# Side-chain substitutions in a minibinder against a DUF465 domain-containing protein

The target was a DUF465 domain-containing protein from an Acidobacteriota bacterium.

Target sequence: MVPFRPGTPHQHCQADTARQGGGMATETQQLKNHLLQTDHGFRQLVEQHQELDTRLQVLAHQNYLSEMEQTEEVTLKKQKLQLKDQIQGILRRHRDPQTA

Starting binder sequence: SLSDEEIYKRLYNLLIQEFKDYGFEEFEQYYSDIAEIIVDYIFAGASAEETKNAAEEYMIENGLDNDEDYEEFLSDTETAIHAAKRRYAELLQ

Here is the predicted structure of the unmutated complex.
Amino acid sequence: MVPFRPGTPHQHCQADTARQGGGMATETQQLKNHLLQTDHGFRQLVEQHQELDTRLQVLAHQNYLSEMEQTEEVTLKKQKLQLKDQIQGILRRHRDPQTA
Amino acid sequence: SLSDEEIYKRLYNLLIQEFKDYGFEEFEQYYSDIAEIIVDYIFAGASAEETKNAAEEYMIENGLDNDEDYEEFLSDTETAIHAAKRRYAELLQ
Repeated sequence: MVPFRPGTPHQHCQADTARQGGGMATETQQLKNHLLQTDHGFRQLVEQHQELDTRLQVLAHQNYLSEMEQTEEVTLKKQKLQLKDQIQGILRRHRDPQTA
Repeated sequence: SLSDEEIYKRLYNLLIQEFKDYGFEEFEQYYSDIAEIIVDYIFAGASAEETKNAAEEYMIENGLDNDEDYEEFLSDTETAIHAAKRRYAELLQ
């Protein structure tokens, strides 16, 4: 096995607590955190998105997918994108109500 | 029965479609380079972790790690790498 690039350590990117401690959250992240605490509908969307992502990660780590799992994977990707669009739409409307 | 060139194109196109399905339009200009890195590492027999680290190095070199969506994009990239490695194994059969 021959790597295509010289090995550069990537340890600072695998479990990156420095990004959390390196500064304040962005305005968008602060809004997201606020809505997670105060808006049940928004929280449900984020939790559903996270559940789909978790299931997709399980499927991704399998060496083989059955036909049912392949169909599930396609369906979950579409649903995850729909949830991401809804979440981003809510965030955009709160940051800039003129574009709603 | 498929040539290496045909397999490369199929994995590349799979990765481009994966990135489009994840919806990070702000990173779209980088999709081609990232997909090429991933397929190159897959052909070299690299692990998924080695492949993800190579893609991440490129992303950091290009400043994507300064974007609020970076961690989600990196996580989705890891998922796409696993999908591409599975497809590679299927295409070799």

All structures and effects on binding described here were predicted by computation, and none was measured.

## 1. E68F

The calculation favored E68F, in a binder loop, and this variant became the working design. The glutamate had rested against target T28, whereas the phenylalanine also reached target Q29, K32 and L91. An aromatic ring probably suited the leucine and the nonpolar portions of its polar neighbors. The binder also shifted, bringing its E36 against target R5, so the gain may not have been entirely local.

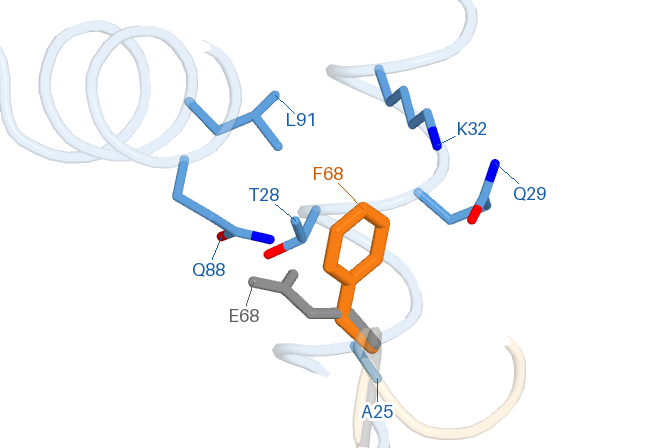
E68F near target T28, Q29, K32 and L91, with the old binder overlaid on the new pose, the old side chain in gray, the new one in orange and target residues in blue. Each close-up shows one of several predicted models, with close polar atoms joined by dashes; only those that persist from model to model count as bonds in the text.

## 2. E18I

E18I, in binder helix 1, was strongly disfavored and was not retained. E18 had formed a salt bridge with target K77, and with isoleucine there the binder could not be placed reliably. A branched hydrocarbon cannot pair with a lysine's charge, which suggested that the bridge helped to anchor the complex.

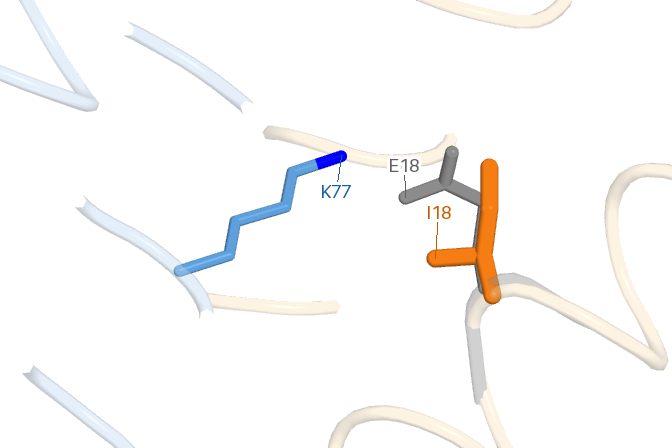
E18I beside target K77, with the variant overlaid on the earlier design's pose.

## 3. Y22F/H82Y

The pair Y22F/H82Y was favored and carried forward. In binder helix 1, Y22 had lain against target K77, while F22, lacking the hydroxyl, only grazed target L81 and K84 in a shifted pose. In helix 4, Y82 kept the histidine's contacts with target A60 and H61. Its larger ring may have covered that patch better, but the contributions of the two substitutions could not be separated.

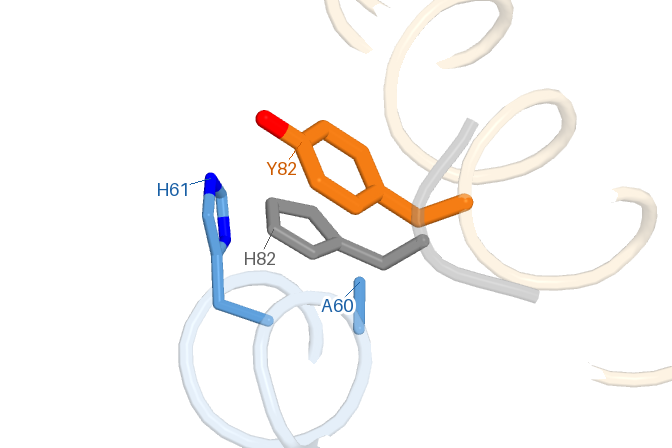
H82Y with target A60 and H61.

## 4. E71D

The calculation was indifferent to E71D, in binder helix 4, and the working design stayed as it was. Although E71 had paired with target R19 in the starting complex, it had no persistent partner by this stage, and the aspartate found none either. The pose moved, but shortening this unengaged side chain while keeping its charge made little difference.

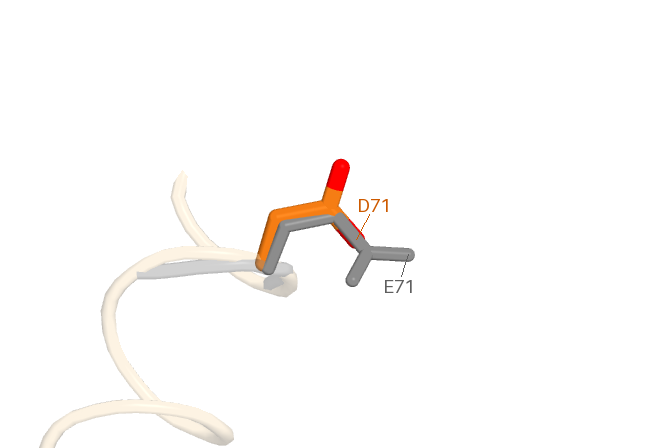
E71D, with the old binder overlaid on the new pose and no target residue near enough to draw.

## 5. Y8L/E18R

Y8L/E18R, both in binder helix 1, was heavily disfavored and discarded. Y8 had leaned on target R5 and E18 had paired with target K77, but the variant had no dependable placement. Arginine would present a positive charge to that lysine, a likely penalty given the result for E18I. Loss of the aromatic ring at position 8 may also have contributed.

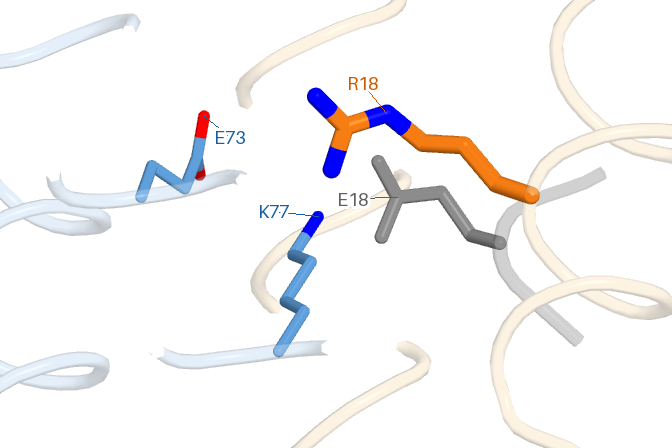
E18R with target E73 and K77.

## 6. E57L/D76T

The calculation strongly disfavored E57L/D76T, and neither substitution was kept. E57, in binder helix 3, had made no lasting contact with the target. D76, in helix 4, had formed a salt bridge with target K80 while lying near the like charge of target D53. The variant's position on the target was uncertain. Threonine may have cost more in attraction than it relieved in repulsion, although an effect of E57L could not be excluded.

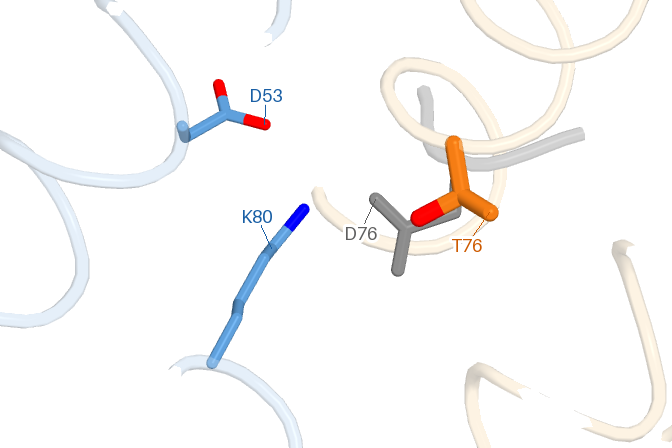
D76T with target D53 and K80.

## 7. L14F/E71D

L14F/E71D was favored, and both substitutions entered the working design. Neither position 14, in binder helix 1, nor position 71, in helix 4, engaged the target consistently before or after, so direct contacts did not explain the gain. Because E71D alone had been neutral, the larger ring at position 14, by itself or together with D71, may have adjusted the binder's internal packing as the pose shifted.

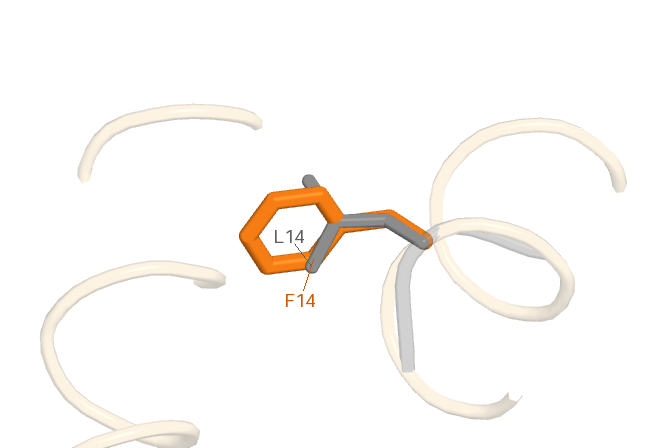
L14F, with the old binder overlaid on the new pose and no target residue within drawing range.

## 8. F24Y/F68Q

The loop substitutions F24Y/F68Q were disfavored by a wide margin and were dropped. Binder Y24 rested on target K84 as F24 had. Q68 retained contact with target T28 but lost the phenylalanine's contacts with target A25 and Q29, and the salt bridge from binder E72 to target K84 disappeared. Reduced nonpolar coverage at position 68 and a disturbance around the lysine were both plausible causes.

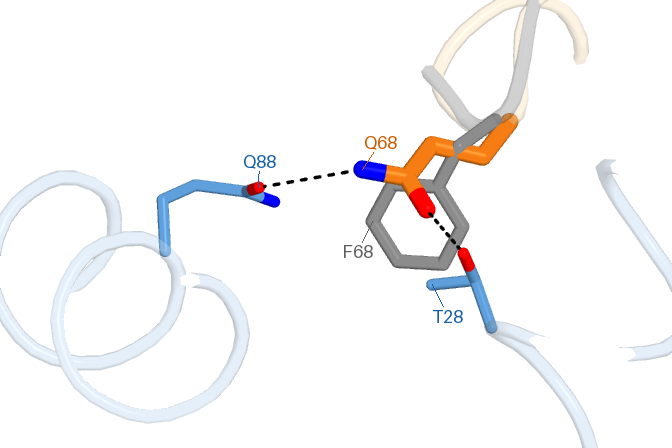
F68Q near target T28 and Q88, with the old binder overlaid on the new pose.

## 9. I60P

The calculation favored I60P, in a binder loop, and it was adopted. Neither residue at this position had a stable target partner, but the pose shifted and contacts changed elsewhere. Binder N66 settled against target R95, and backbone hydrogen bonds formed from binder F22 to target K84 and from binder D67 to target Q88. In exchange, binder F24 lost its packing with target K84, and binder F68 left target A25 and T28. Proline restricts the backbone and may have steered the loop into a more complementary shape.

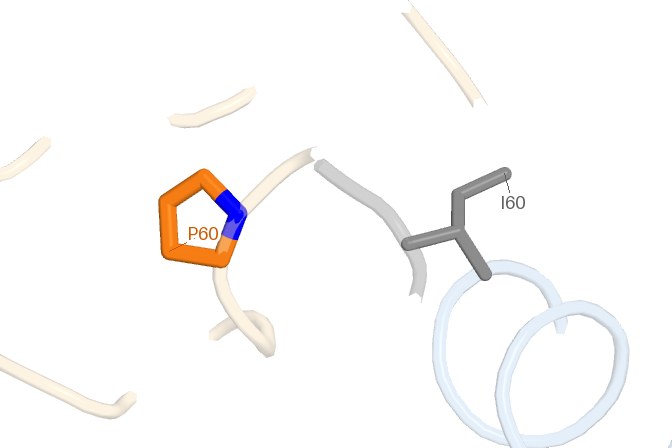
I60P, with the old binder overlaid on the new pose and no target residue close enough to show.

## 10. K9E/F22Y

K9E/F22Y, in binder helix 1, was neither favored nor disfavored and was not carried forward. Position 9 had no regular target contact with either charge. Y22 preserved the packing against target K77 and the backbone hydrogen bond to target K84. As the pose moved, binder D21 gained a salt bridge to target K77 and binder S75 lost a hydrogen bond to target D53, changes that may have offset each other.

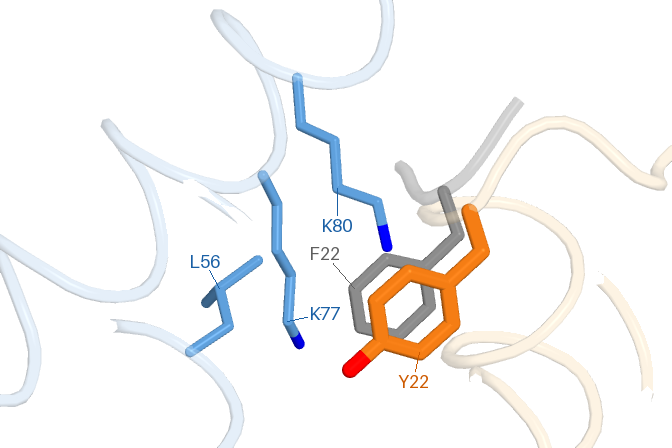
F22Y with target L56, K77 and K80.

## 11. K9E

On its own, K9E was neutral in the calculation, leaving the working design unchanged. The binder shifted, but neither lysine nor glutamate at this helix 1 position held a target contact, which probably explained why reversing the charge was tolerated.

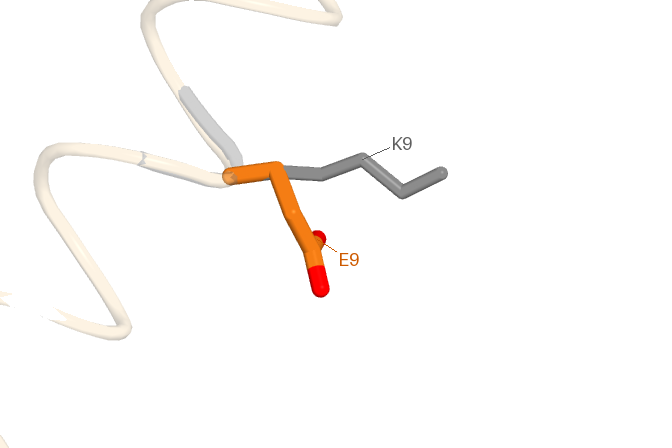
K9E, with the old binder overlaid on the new pose and no target residue near enough to appear.

## 12. E72P

E72P, in binder helix 4, was disfavored and set aside. The glutamate had hydrogen-bonded to target H49 and had both packed and formed a salt bridge with target K84. Proline maintained none of these interactions, and the binder took up a different pose. Loss of the carboxylate was a likely cause, possibly compounded by proline's tendency to distort a helix.

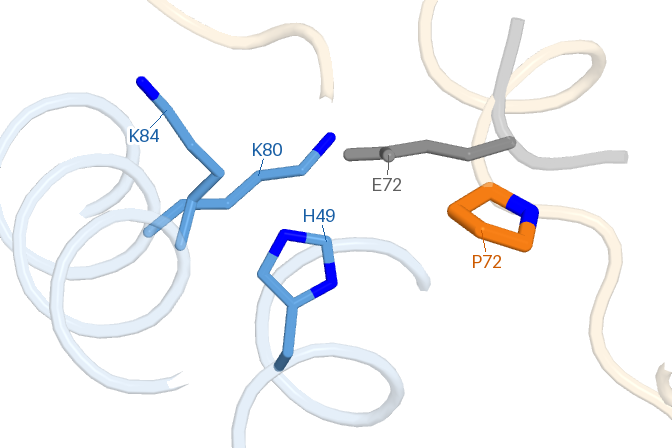
E72P with target H49, K80 and K84.

## 13. F22Y

The calculation showed no clear preference for F22Y alone, so phenylalanine remained in binder helix 1. Either residue lay against target K77 and made a backbone hydrogen bond to target K84, neither of which required a hydroxyl. The salt bridge from binder D21 to target K77 appeared again without a net benefit. This tolerance hinted that H82Y had mattered more in trial 3, although the surrounding design had since changed.

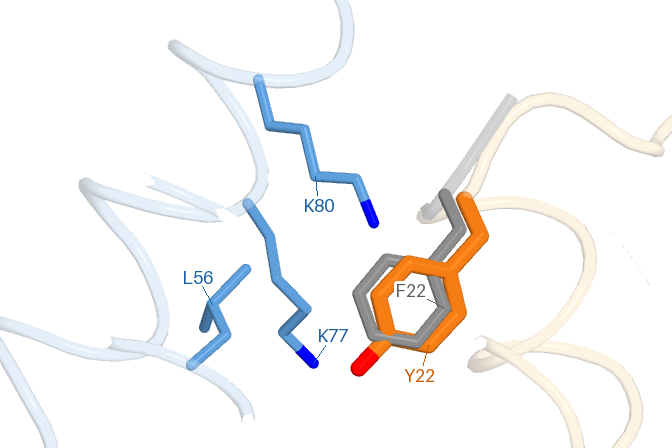
F22Y beside target L56, K77 and K80.

## 14. Y82F

Y82F, in binder helix 4, came out about level with the working design and was not adopted. Despite a shift in pose, phenylalanine covered target A60 and H61 as tyrosine had. The ring therefore appeared to supply the useful contact, with little help from the hydroxyl.

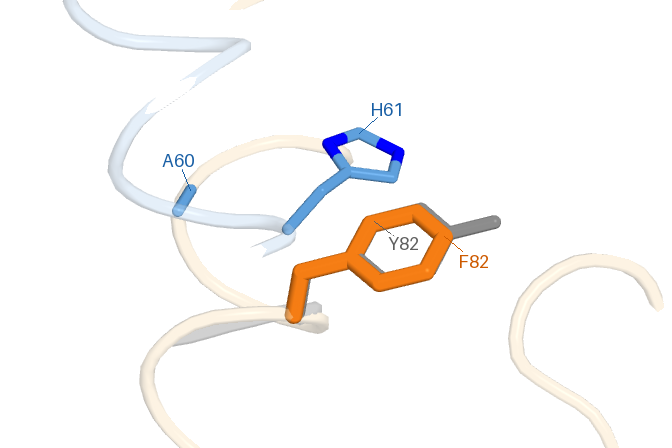
Y82F near target A60 and H61, with the old binder overlaid on the new pose.

## 15. F24Y/R86H

F24Y/R86H was strongly disfavored and was not kept. R86, in binder helix 4, had hydrogen-bonded to the backbone of target L59, A60 and Q62, lain along target N63, Y64 and L65, and formed a salt bridge with target E73. In the shifted pose, histidine managed only packing with A60 and the bond to Q62. It probably lacked the reach and charge needed at the end of this target helix. Binder loop residue Y24 gained a hydrogen bond to target K84, but F24Y was never tested alone and could have shared in the penalty, as in trial 8.

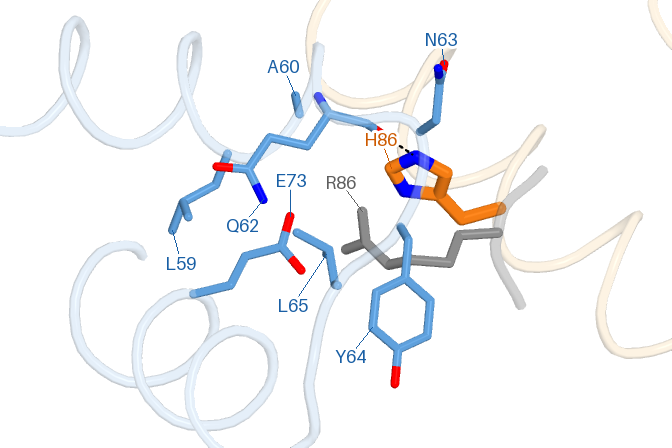
R86H with target L59, A60, Q62, N63, Y64, L65 and E73.

## 16. E18Y

The calculation heavily disfavored E18Y, and glutamate stayed in binder helix 1. The salt bridge to target K77 gave way to a glancing contact with target E73. The pose shifted, with binder F68 meeting target I87 and binder D69 hydrogen-bonding to target Q88, while binder N66 left target R95 and binder D67 lost its links to target Q88 and R92. Every variant lacking E18 had fared much worse, consistent with a need for negative charge opposite K77.

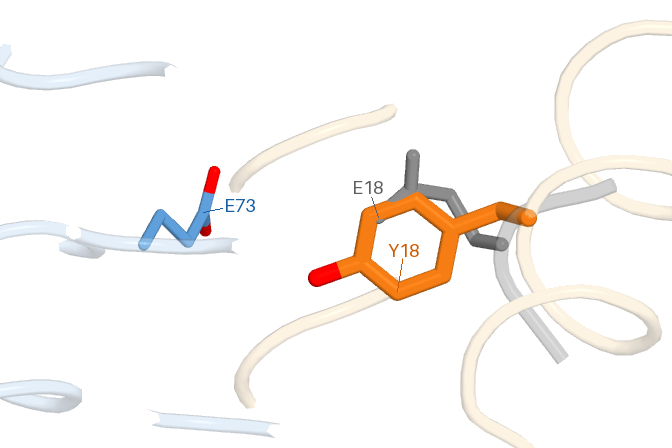
E18Y near target E73, with the old binder overlaid on the new pose.

## 17. G23D/N62S

G23D/N62S, both in binder loops, was sharply disfavored and discarded. G23 had only brushed target L81 and K84, whereas aspartate pressed against L81 and brought its charge near target D85. S62 lost the asparagine's faint contacts with target M24, T26 and Q29. In the shifted pose, binder D67 met target T28 but lost its backbone bond to target Q88, and binder N66 parted from target R95. Charge repulsion or the loss of glycine's flexibility may have been responsible, though N62S could not be ruled out.

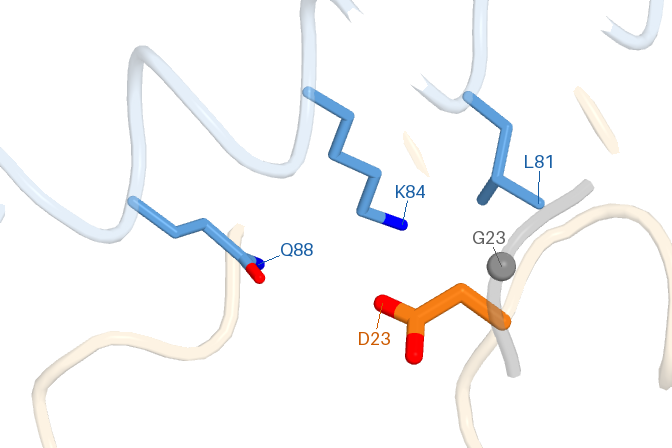
G23D with target L81, K84 and Q88.

## 18. D21E

D21E, in binder helix 1, was strongly disfavored, and the working design was retained. Both acids made only marginal contact with target K77 and L81, so local interactions did not explain the size of the effect. The binder shifted, restoring the packing of its F24 with target K84 but separating its N66 from target R95 and breaking the backbone bond from its D67 to target Q88. Those same losses had occurred in trials 16 and 17, suggesting that the seating of this loop mattered.

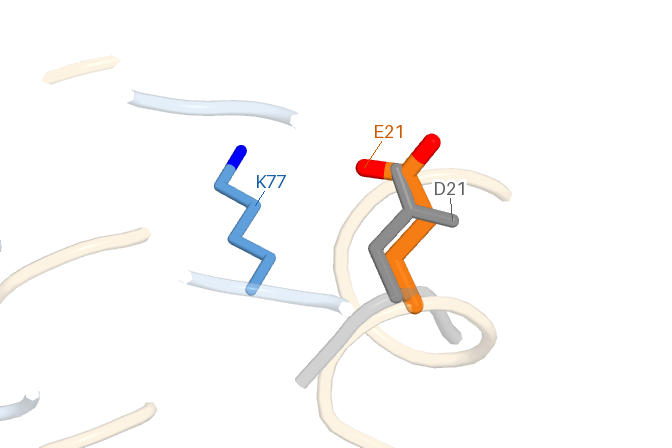
D21E with target K77.

## Final design and preferences of the target

The best design carried L14F/Y22F/I60P/E68F/E71D/H82Y. The calculation strongly favored it over the starting binder, and its interface was predicted with confidence.

Final binder sequence: SLSDEEIYKRLYNFLIQEFKDFGFEEFEQYYSDIAEIIVDYIFAGASAEETKNAAEEYMPENGLDNDFDYDEFLSDTETAIYAAKRRYAELLQ

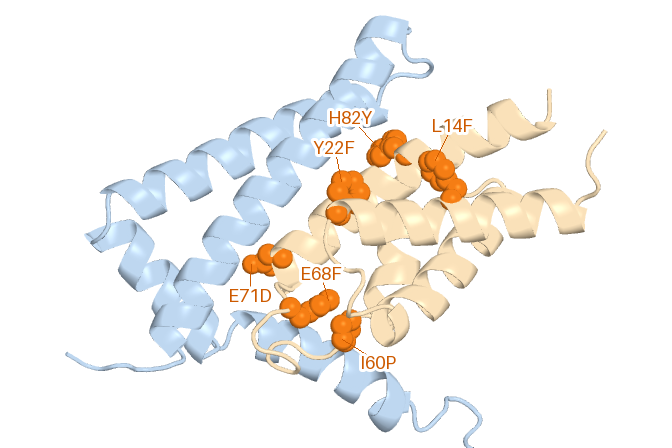
The whole final complex, with the target in pale blue, the binder in pale orange and side chains that differ from the start as orange spheres.

The predictions favored acidic binder side chains facing the target's lysines: E18 opposite K77, E72 opposite K84 and D76 opposite K80. The evidence was strongest for E18, while D76 was changed only as part of a pair. Arginine appeared preferable at binder position 86, where it engaged both the target backbone and target E73, although this too rested on a paired substitution. Phenylalanine and tyrosine served about equally at binder position 82, against target A60 and H61, and at position 22, against target K77. Binder S75, which was never varied, added hydrogen bonds to target D53 and Q57.

In the binder loop before helix 4, the predictions favored phenylalanine at position 68 and then proline at position 60, after which polar residues carried the modelled contacts. Binder N66 met target T28 and R95, binder D67 met target Q88, R92 and R95, and binder D69 paired with target K32. The predictions argued against replacing E18, placing proline at position 72 or lengthening D21, and against the combinations that contained F24Y or put an acid near target D85. Overall, they favored a binder that matched the target's positive charges, kept its arginine and aromatic contacts, and left this loop seated against target Q88 and R95.